A nanobody against an Alcaligenaceae response regulator

A phenylalanine on a strand of the target marked the binding site, offering an aromatic surface among many charged and polar residues. The target was a two-component response regulator from Alcaligenaceae, possibly a single domain of it, and the binder was a nanobody of 116 residues. Every structure and binding effect described here was predicted by computation, and none was measured.

Target sequence: MLAADGLLRIGLLEDDEDFRDELALGLEGFGFKVVFVRGDSASFYEALQAQACDIVILDANVPGDDGFSVATRLRAHGNLGIIMLTGRGALEDRVRGLEGGPTPI

Starting nanobody: QVQLVESGGGLVRTGGSLRLSCAASGSISSNTVWKWYRQAPGLQREWIATITSRGRAMYASSVEGRFTGSRENEETVYLYLNNLEPEDTAVYYCEVNDNDRLADYWGQGTQVTVSS

In silico complex, binder last:
């Protein structure tokens, strides 16, 4: 499901404030809408309940449930795209891969 | 209800400078990202700058080196427009994304006109 302006909506789980700023800017430069950013799993789940997303981008290393555990819990929610960040390399390549629409995981 | 008010636009000669401001009225959180856009007549709105809650600023290549964004406080940001060119003529808008409240707000815009 697309945002009202036709942009795919992204929720971001990343606790490093500098890296999350870089990610959000890059994602929006590729035409996505970052609708929330959270630095821990508990607040991430709360934001997901309040704000619909098409794709979530999850860093593995965050306070609370790790990103892989978050992914496992979210997988049951149908059409949500899930992208895991396991390193910082090739950010632009990962973002470019999203331009074609959600990637089921 | 939050309202954003842009100000500081006007008519300026090529090579001139302006300082735009964007002020929020009403309650916003401290976890906000502020963005500047512009829209020239007949063109699509263009993103030009982002200022994070920590005060980091990032710019579109079209304005990098000439425009500087800064956060004055939690409710006000500035955009300094330097070395202006006629192609910078546009209505300039600010947007704030309140990450804690999951809300986006827009201003009504301020006109910048650069004469040759």
């Amino acid at each position: 499901m697309l945002a009202a302006d036709g942009l795919l909506r992204i929720g971001l789980l990343e606790d490093d404030e500098d890296f999350r700023d870089e990610l959000a800017l890059g994602l929006e430069g590729f035409g996505f809408k970052v609708v929330f950013v959270r630095g821990d799993s508990a607040s991430f789940y709360e934001a997901l309940q309040a704000q619909a997303c098409d794709i979530v981008i999850l860093d593995a290393n965050v306070p609370g449930d790790d990103g892989f555990s978050v992914a496992t819990r979210l997988r049951a929610h149908g059409n949500l795209g899930i992208i895991m960040l396991t390193g910082r390399g090739a950010l632009e390549d990962r973002v470019r891969g999203l331009e074609g629409g959600p990637t089921p995981i | 209800q939050v309202q954003l008010v842009e100000s500081g636009g006007g008519l300026v000669r090529t090579g001139g400078s302006l300082r735009l401001s964007c002020a929020a009225s009403g309650s916003i959180s401290s976890n906000t990202v502020w963005k500047w856009y512009r829209q020239a007549p007949g063109l699509q709105r263009e993103w030009i700058a982002t200022i994070t809650s920590r005060g980091r600023a990032m710019y579109a290549s079209s304005v990098e080196g000439r425009f500087t964004g800064s956060r004055e406080n939690e409710e006000t940001v500035y955009l300094y427009l330097n070395n202006l060119e006629p192609e910078d003529t546009a209505v300039y808008y600010c947007e704030v994304n309140d990450n804690d409240r999951l809300a986006d707000y827009w201003g009504q815009g301020t006109q910048v006109t650069v004469s040759s």

Residues were numbered sequentially along each chain, without an antibody numbering scheme. At the start, the nanobody's CDR2 lay against an acidic helical stretch of the target that included Asp18, Asp21, Glu22 and Leu25. CDR3 reached the target's Lys33 and the strand from Phe36 to Arg38, while Lys35 of CDR1 paired with target Glu28. A script chose the mutations, all in the nanobody, and each candidate was made from and compared with the running best.

The first candidate combined Arg56 to Asn in CDR2 with Leu102 to Val in CDR3, and predicted affinity decreased sharply. Arg56 had formed salt bridges with target Asp18 and Glu22, and Leu102 had rested against Phe36, Ala47 and Gln51. The variant could not be placed reliably, and the two mutations could not be judged separately.

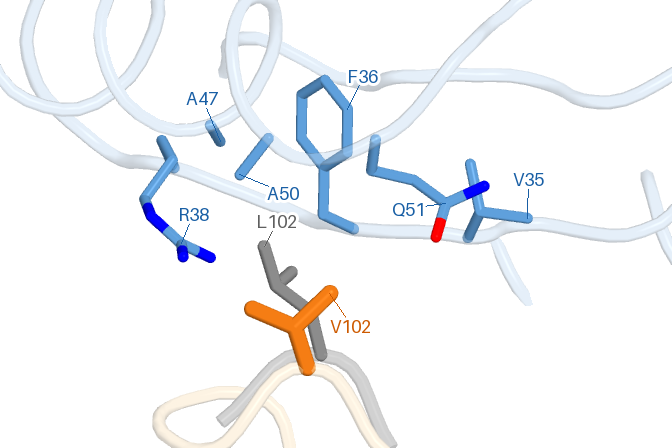
Leu102 to Val near target Phe36, Ala47 and Gln51, with the variant laid onto the earlier pose, the old side chain gray, the new one orange and target residues blue. Each close-up shows one of several predicted models, with close polar atoms joined by dashes; only those that persist from model to model count as bonds in the text.

Asp104 to Glu, in CDR3, was computed to be favorable. Aspartate had paired with target Lys33, whereas glutamate paired with Arg9 as well, probably because its extra methylene group extended the reach of the charge. Elsewhere, the nanobody's Thr50 met Glu28, and Arg56 gained contact with Leu25 while losing its bridge to Glu22. This candidate became the running best.

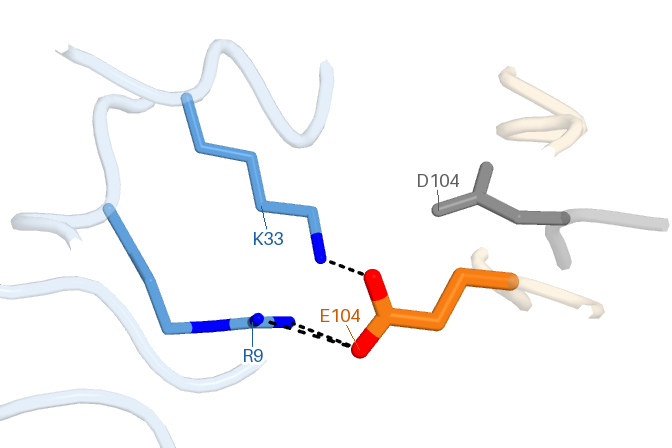
Asp104 to Glu beside target Arg9 and Lys33.

With Arg54 to Tyr in CDR2, the nanobody was much less likely to bind, by the model. Arginine had formed salt bridges with target Glu17, Asp18 and Asp21, and a hydrogen bond to the Glu17 backbone. Tyrosine gave no dependable pose, presumably because a neutral ring could not complement this cluster of negative charge.

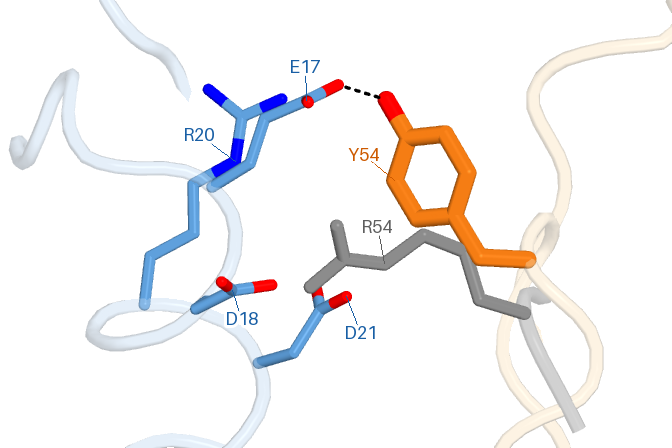
Arg54 to Tyr near target Glu17, Asp18 and Asp21.

Arg54 to Lys, together with Glu104 to Asp, was predicted to be harmful. Lysine kept the bridges to target Asp18 and Asp21 but lost Glu17, and aspartate gave up Arg9. Both charges were conserved, which suggested that shape and reach also mattered, although the reversion at 104 might alone have explained the decline.

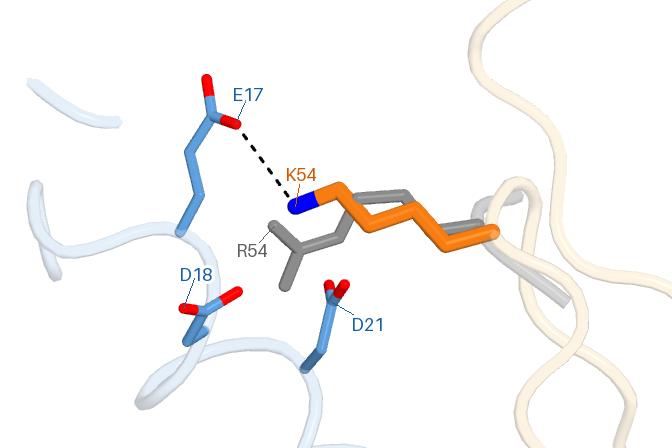
Arg54 to Lys near target Glu17, Asp18 and Asp21.

Leu102 to Gly was computed to be strongly unfavorable. Leucine had nestled against target Phe36 and the helical residues Ala47 and Ala50, and without it the model found no convincing arrangement. Glycine probably left this hydrophobic patch uncovered, and may also have loosened CDR3.

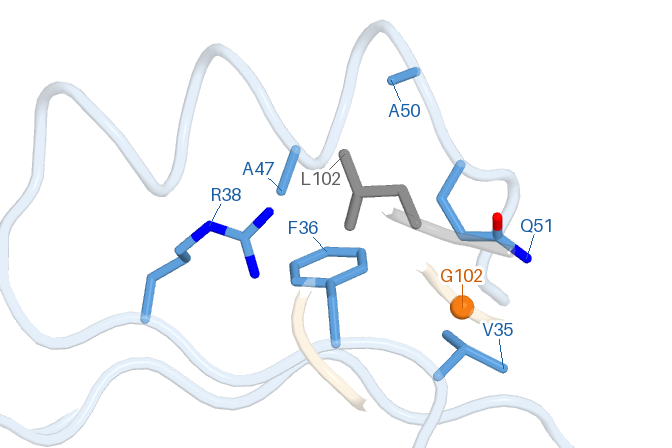
Leu102 to Gly near target Phe36, Ala47 and Ala50.

After Asn99 to Val in CDR3, predicted affinity fell steeply. Asparagine had hydrogen-bonded to target Arg38 and the backbone of Val37, while its own backbone also bonded to Arg38. The valine variant had no trustworthy pose. A short, branched side chain without polar groups appeared poorly suited to lying along this strand.

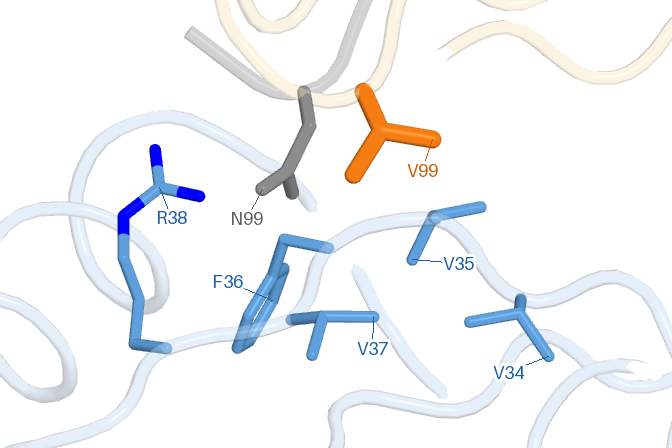
Asn99 to Val beside the target strand from Phe36 to Arg38.

Arg56 to Asn, now on its own, was predicted to be harmless but no improvement, and was not kept. In the running best, arginine had leaned against target Asp21 and Leu25; asparagine hydrogen-bonded to Asp21 instead, and nanobody Arg54 lost its bridge to that residue. This tolerance cast suspicion on Val102 in the first candidate, although the background had since changed.

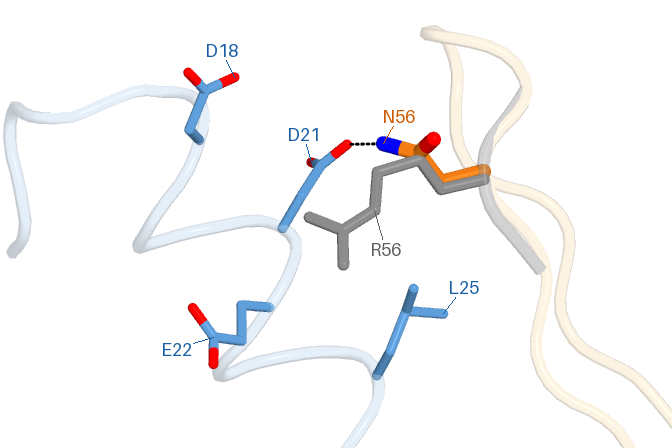
Arg56 to Asn near target Asp21, Glu22 and Leu25.

A candidate carrying Trp34 to Phe in CDR1 and Met58 to Ala in CDR2 was more likely to bind, by the model. Neither residue at position 34 touched the target consistently, and alanine lay against Leu25 as methionine had. The contacts did not explain the gain, and neither mutation could be credited alone. Both passed into the running best.

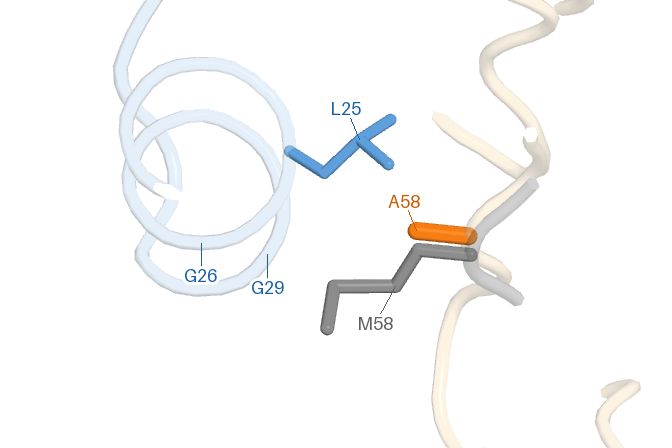
Met58 to Ala near target Leu25, Gly26 and Gly29.

Pairing Thr52 to Lys in CDR2 with Leu102 to Val was predicted to be very harmful. Lysine exchanged threonine's packing against target Asp21 and Leu25 for a salt bridge to Asp21, and valine kept leucine's partners while adding Gln51. However, the nanobody's Thr50 lost Glu28, and its Lys35 lost a hydrogen bond to the Val34 backbone. The new contacts, including those of framework Gln44 with target Gly6 and Leu7, evidently did not compensate.

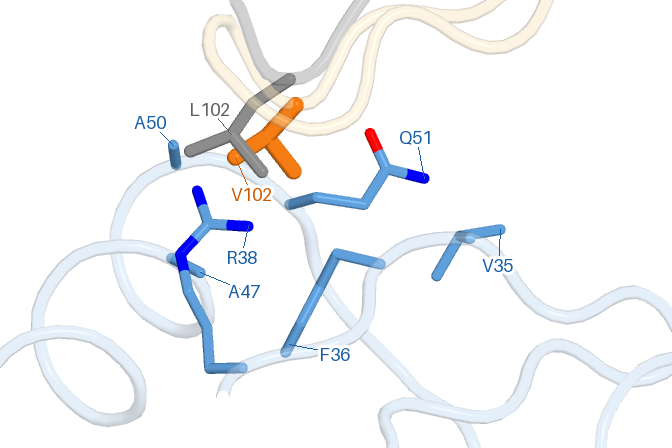
Leu102 to Val near target Phe36, Ala47, Ala50 and Gln51.

Thr52 to Tyr with Leu102 to Trp brought a large decrease in predicted affinity. Threonine had fitted against target Asp21 and Leu25, and leucine against Phe36, Ala47 and Ala50. With aromatic rings at both positions, the complex could not be modelled with any certainty. Crowding at either site was a plausible cause.

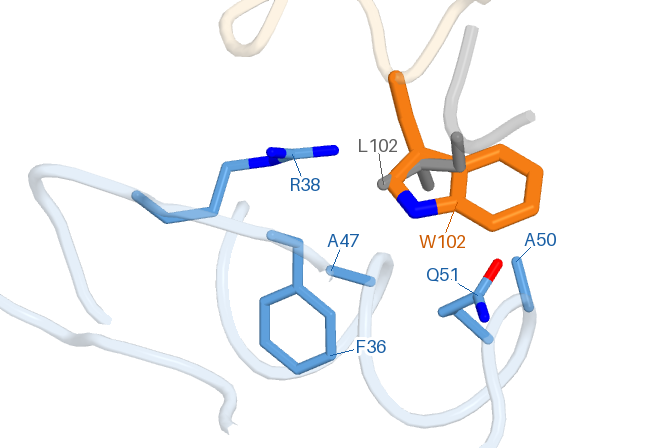
Leu102 to Trp near target Phe36, Arg38 and Ala47.

Predicted affinity increased with Thr52 to Asn and Ala58 to Val, which were both carried into the running best. Asparagine kept contact with target Leu25 but not Asp21, while valine touched Leu25 and also reached Gly29, where the absence of a side chain may have left room for it. The nanobody's Arg56 regained Glu22, and Leu102 gained packing and a backbone hydrogen bond with Gln51, though Thr50 lost Leu25 and Arg54 lost its bond to the Glu17 backbone. The benefit could be assigned only to the pair.

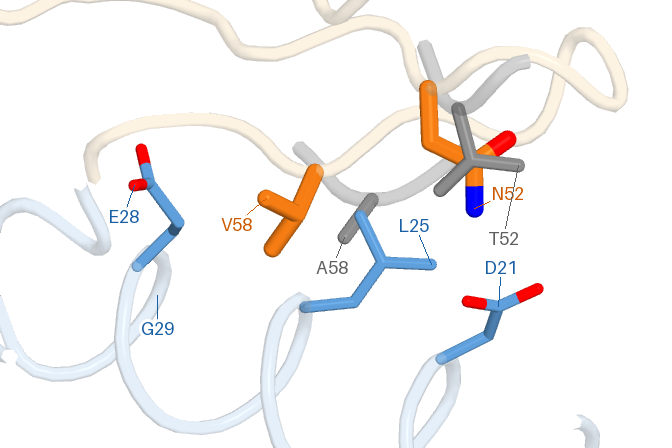
Thr52 to Asn and Ala58 to Val near target Asp21, Leu25 and Gly29.

Ala103 to Pro and Glu104 to Asp, both in CDR3, were together computed to be highly unfavorable. Alanine's faint contact with target Gln51 vanished, and aspartate only grazed Val35 where glutamate had bridged Arg9 and Lys33. The nanobody's Glu95 also lost Lys33, and Asn99 lost hydrogen bonds to Val37 and Arg38. Since aspartate had reached Lys33 in earlier designs, proline may have distorted the loop.

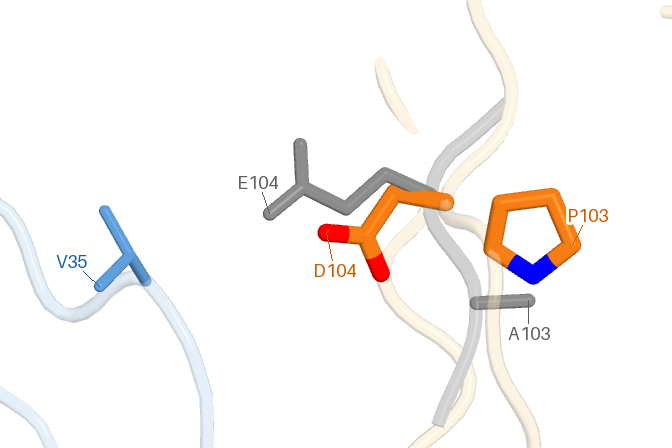
Glu104 to Asp and Ala103 to Pro near target Val35, with the old binder laid onto the new pose.

Asp100 to Glu in CDR3, alongside Glu104 to Thr, made binding less likely, by the model. Either acid at position 100 merely brushed target Arg38, but threonine at 104 had no lasting partner. The lost bridges to Arg9 and Lys33 seemed the likelier cause, though nanobody Leu102 also lost Ala50 and its hydrogen bond to Gln51.

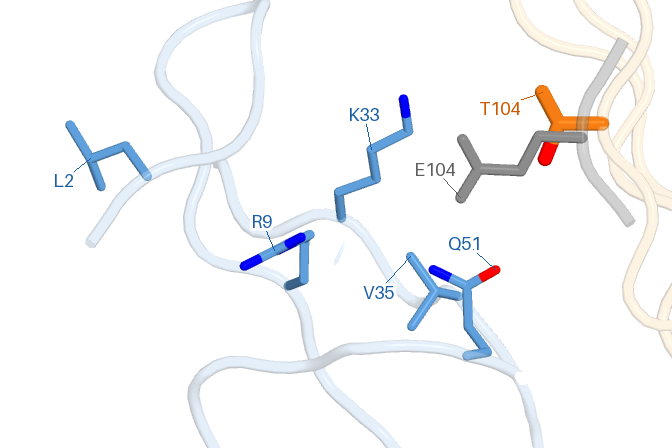
Glu104 to Thr near target Arg9 and Lys33.

The combination of Asn52 to Ser and Arg54 to Lys was computed to be unfavorable. Serine preserved the contact with target Leu25, but lysine paired only with Asp18, where arginine had also held Asp21. Arginine's broad guanidinium group may have been better at spanning neighboring acids, although lysine was not tested alone.

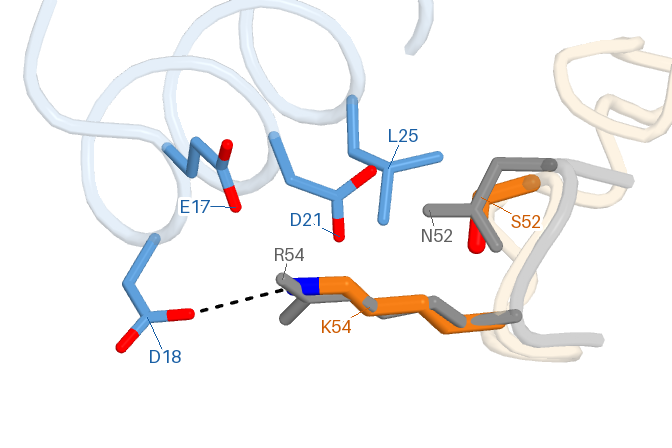
Arg54 to Lys and Asn52 to Ser near target Asp18, Asp21 and Leu25.

When Ala103 to Ser accompanied Glu104 to Gly, predicted affinity decreased. Neither new residue engaged the target steadily, so the light touch on Gln51 and the bridges to Arg9 and Lys33 disappeared. Nanobody Leu102 again lost Ala50 and its Gln51 hydrogen bond, hinting that Glu104 helped to seat the adjoining loop.

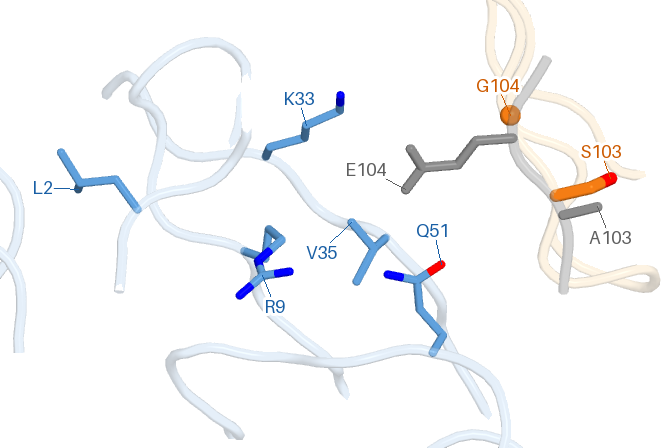
Glu104 to Gly and Ala103 to Ser near target Arg9, Lys33 and Gln51.

Leu102 to Gly, tried in the newer running best, was predicted to be severely harmful. Leucine had touched target Phe36, Arg38, Ala47, Ala50 and Gln51, whereas glycine only skimmed Arg38. The nanobody's Asn99 lost hydrogen bonds to Val37 and Arg38, and Glu104 lost Arg9. This spreading loss suggested that leucine anchored much of CDR3.

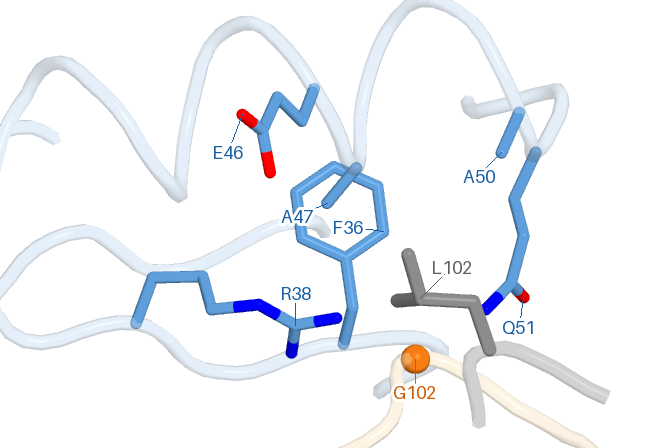
Leu102 to Gly near target Phe36, Arg38, Ala47 and Gln51.

Glu95 to Asp with Asn99 to Tyr, both in CDR3, left predicted affinity about unchanged, and the running best stood. The shorter acid lost target Lys33. Tyrosine gave up asparagine's side-chain hydrogen bonds but lay along Val34 to Val37 and kept the backbone bond to Arg38. The pose shifted, and nanobody Asn97 took up a bond to the Val34 backbone as Lys35 lost one. Broad packing, probably beyond the reach of valine at 99, may have offset the polar losses.

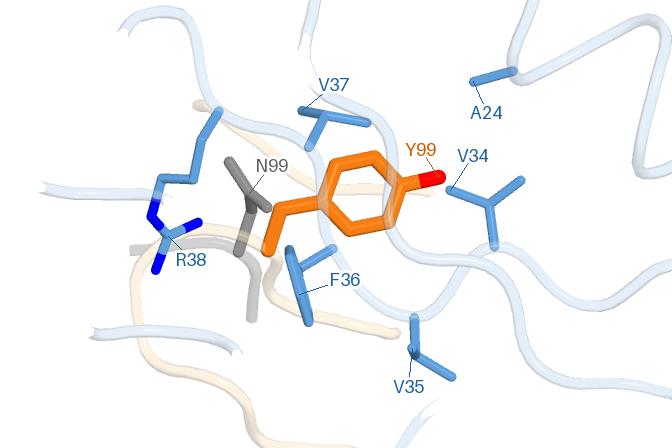
Asn99 to Tyr beside target Val34 to Arg38.

Asn99 to Gln with Leu102 to Met was far less likely to bind, by the model. Glutamine kept the bond to the target's Val37 backbone and touched Phe36, but lost the side-chain bond to Arg38. Methionine retained most of leucine's partners, without Arg38 or the hydrogen bond to Gln51. These modest differences hardly explained so large a decline.

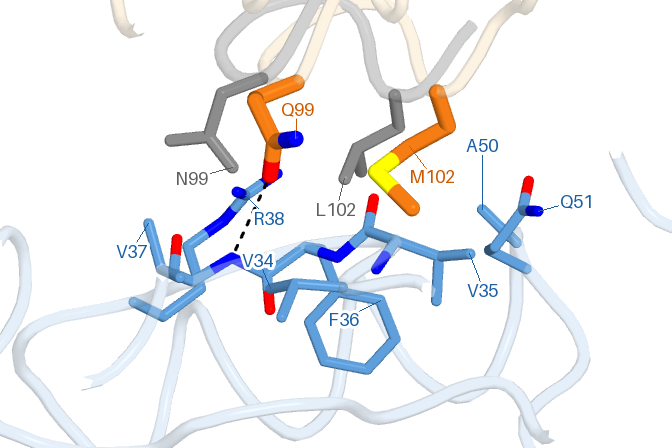
Leu102 to Met and Asn99 to Gln near target Phe36, Val37, Arg38 and Gln51.

Asn99 to Gly together with Leu102 to Arg was computed to be markedly unfavorable. Glycine lost the hydrogen bonds to the strand and scarcely met target Val37. Arginine left the hydrophobic patch and lay against Arg38, where like charges probably repelled. The pose moved, and the nanobody's Glu95 lost its bridge to Lys33.

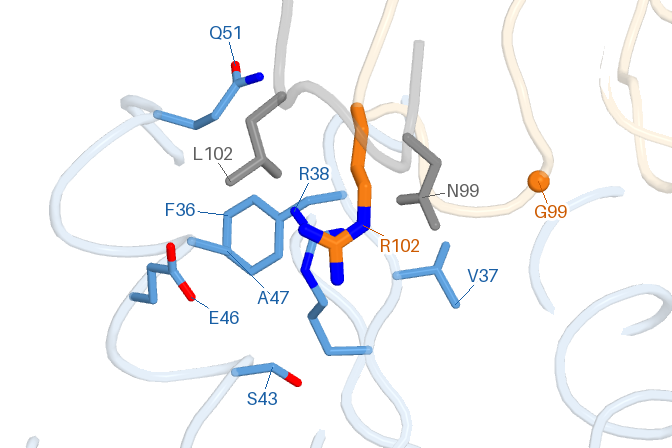
Leu102 to Arg and Asn99 to Gly near target Phe36, Val37 and Arg38.

The best design overall carried Trp34 to Phe, Thr52 to Asn, Met58 to Val and Asp104 to Glu relative to the start. It was far more likely to bind, by the model, and its interface was predicted with confidence.

Final nanobody: QVQLVESGGGLVRTGGSLRLSCAASGSISSNTVFKWYRQAPGLQREWIATINSRGRAVYASSVEGRFTGSRENEETVYLYLNNLEPEDTAVYYCEVNDNDRLAEYWGQGTQVTVSS

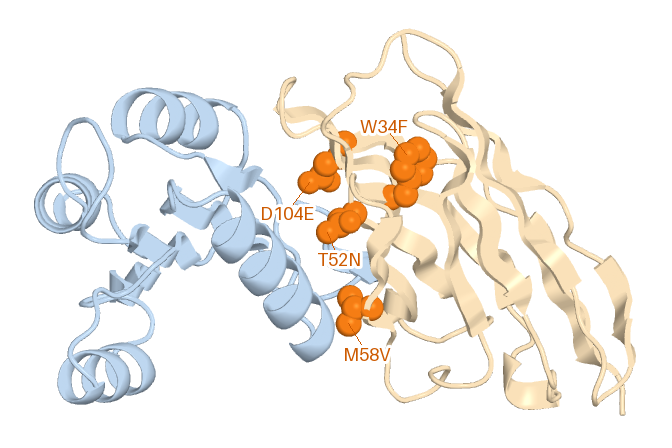
The whole final complex, with the target pale blue, the nanobody pale orange and the side chains that differ from the start as orange spheres.

For this target, the predictions favored a hydrophobic anchor supported by well-placed charges. In CDR3, they favored leucine at 102 against target Phe36, Ala47 and Ala50, and glutamate at 104, long enough to reach both Arg9 and Lys33. Asparagine at 99 suited the strand at Val37 and Arg38, although tyrosine was tolerated in a shifted pose with Asp95. In CDR2, they favored arginine at 54 against target Asp18 and Asp21, and compact residues around Leu25, with Asn52 and Val58 the preferred pair. The nanobody's Lys35 and Thr50 held Glu28 and its Glu95 paired with Lys33, while position 56 accepted asparagine in place of arginine.

The predictions argued most directly against glycine at 102, tyrosine at 54 and valine at 99, each tested alone. Replacing Leu102 with anything else tried, shortening or neutralizing Glu104, and introducing lysine at 54, a large residue at 52 or proline at 103 also accompanied lower predicted affinity, though that evidence came largely from paired mutations.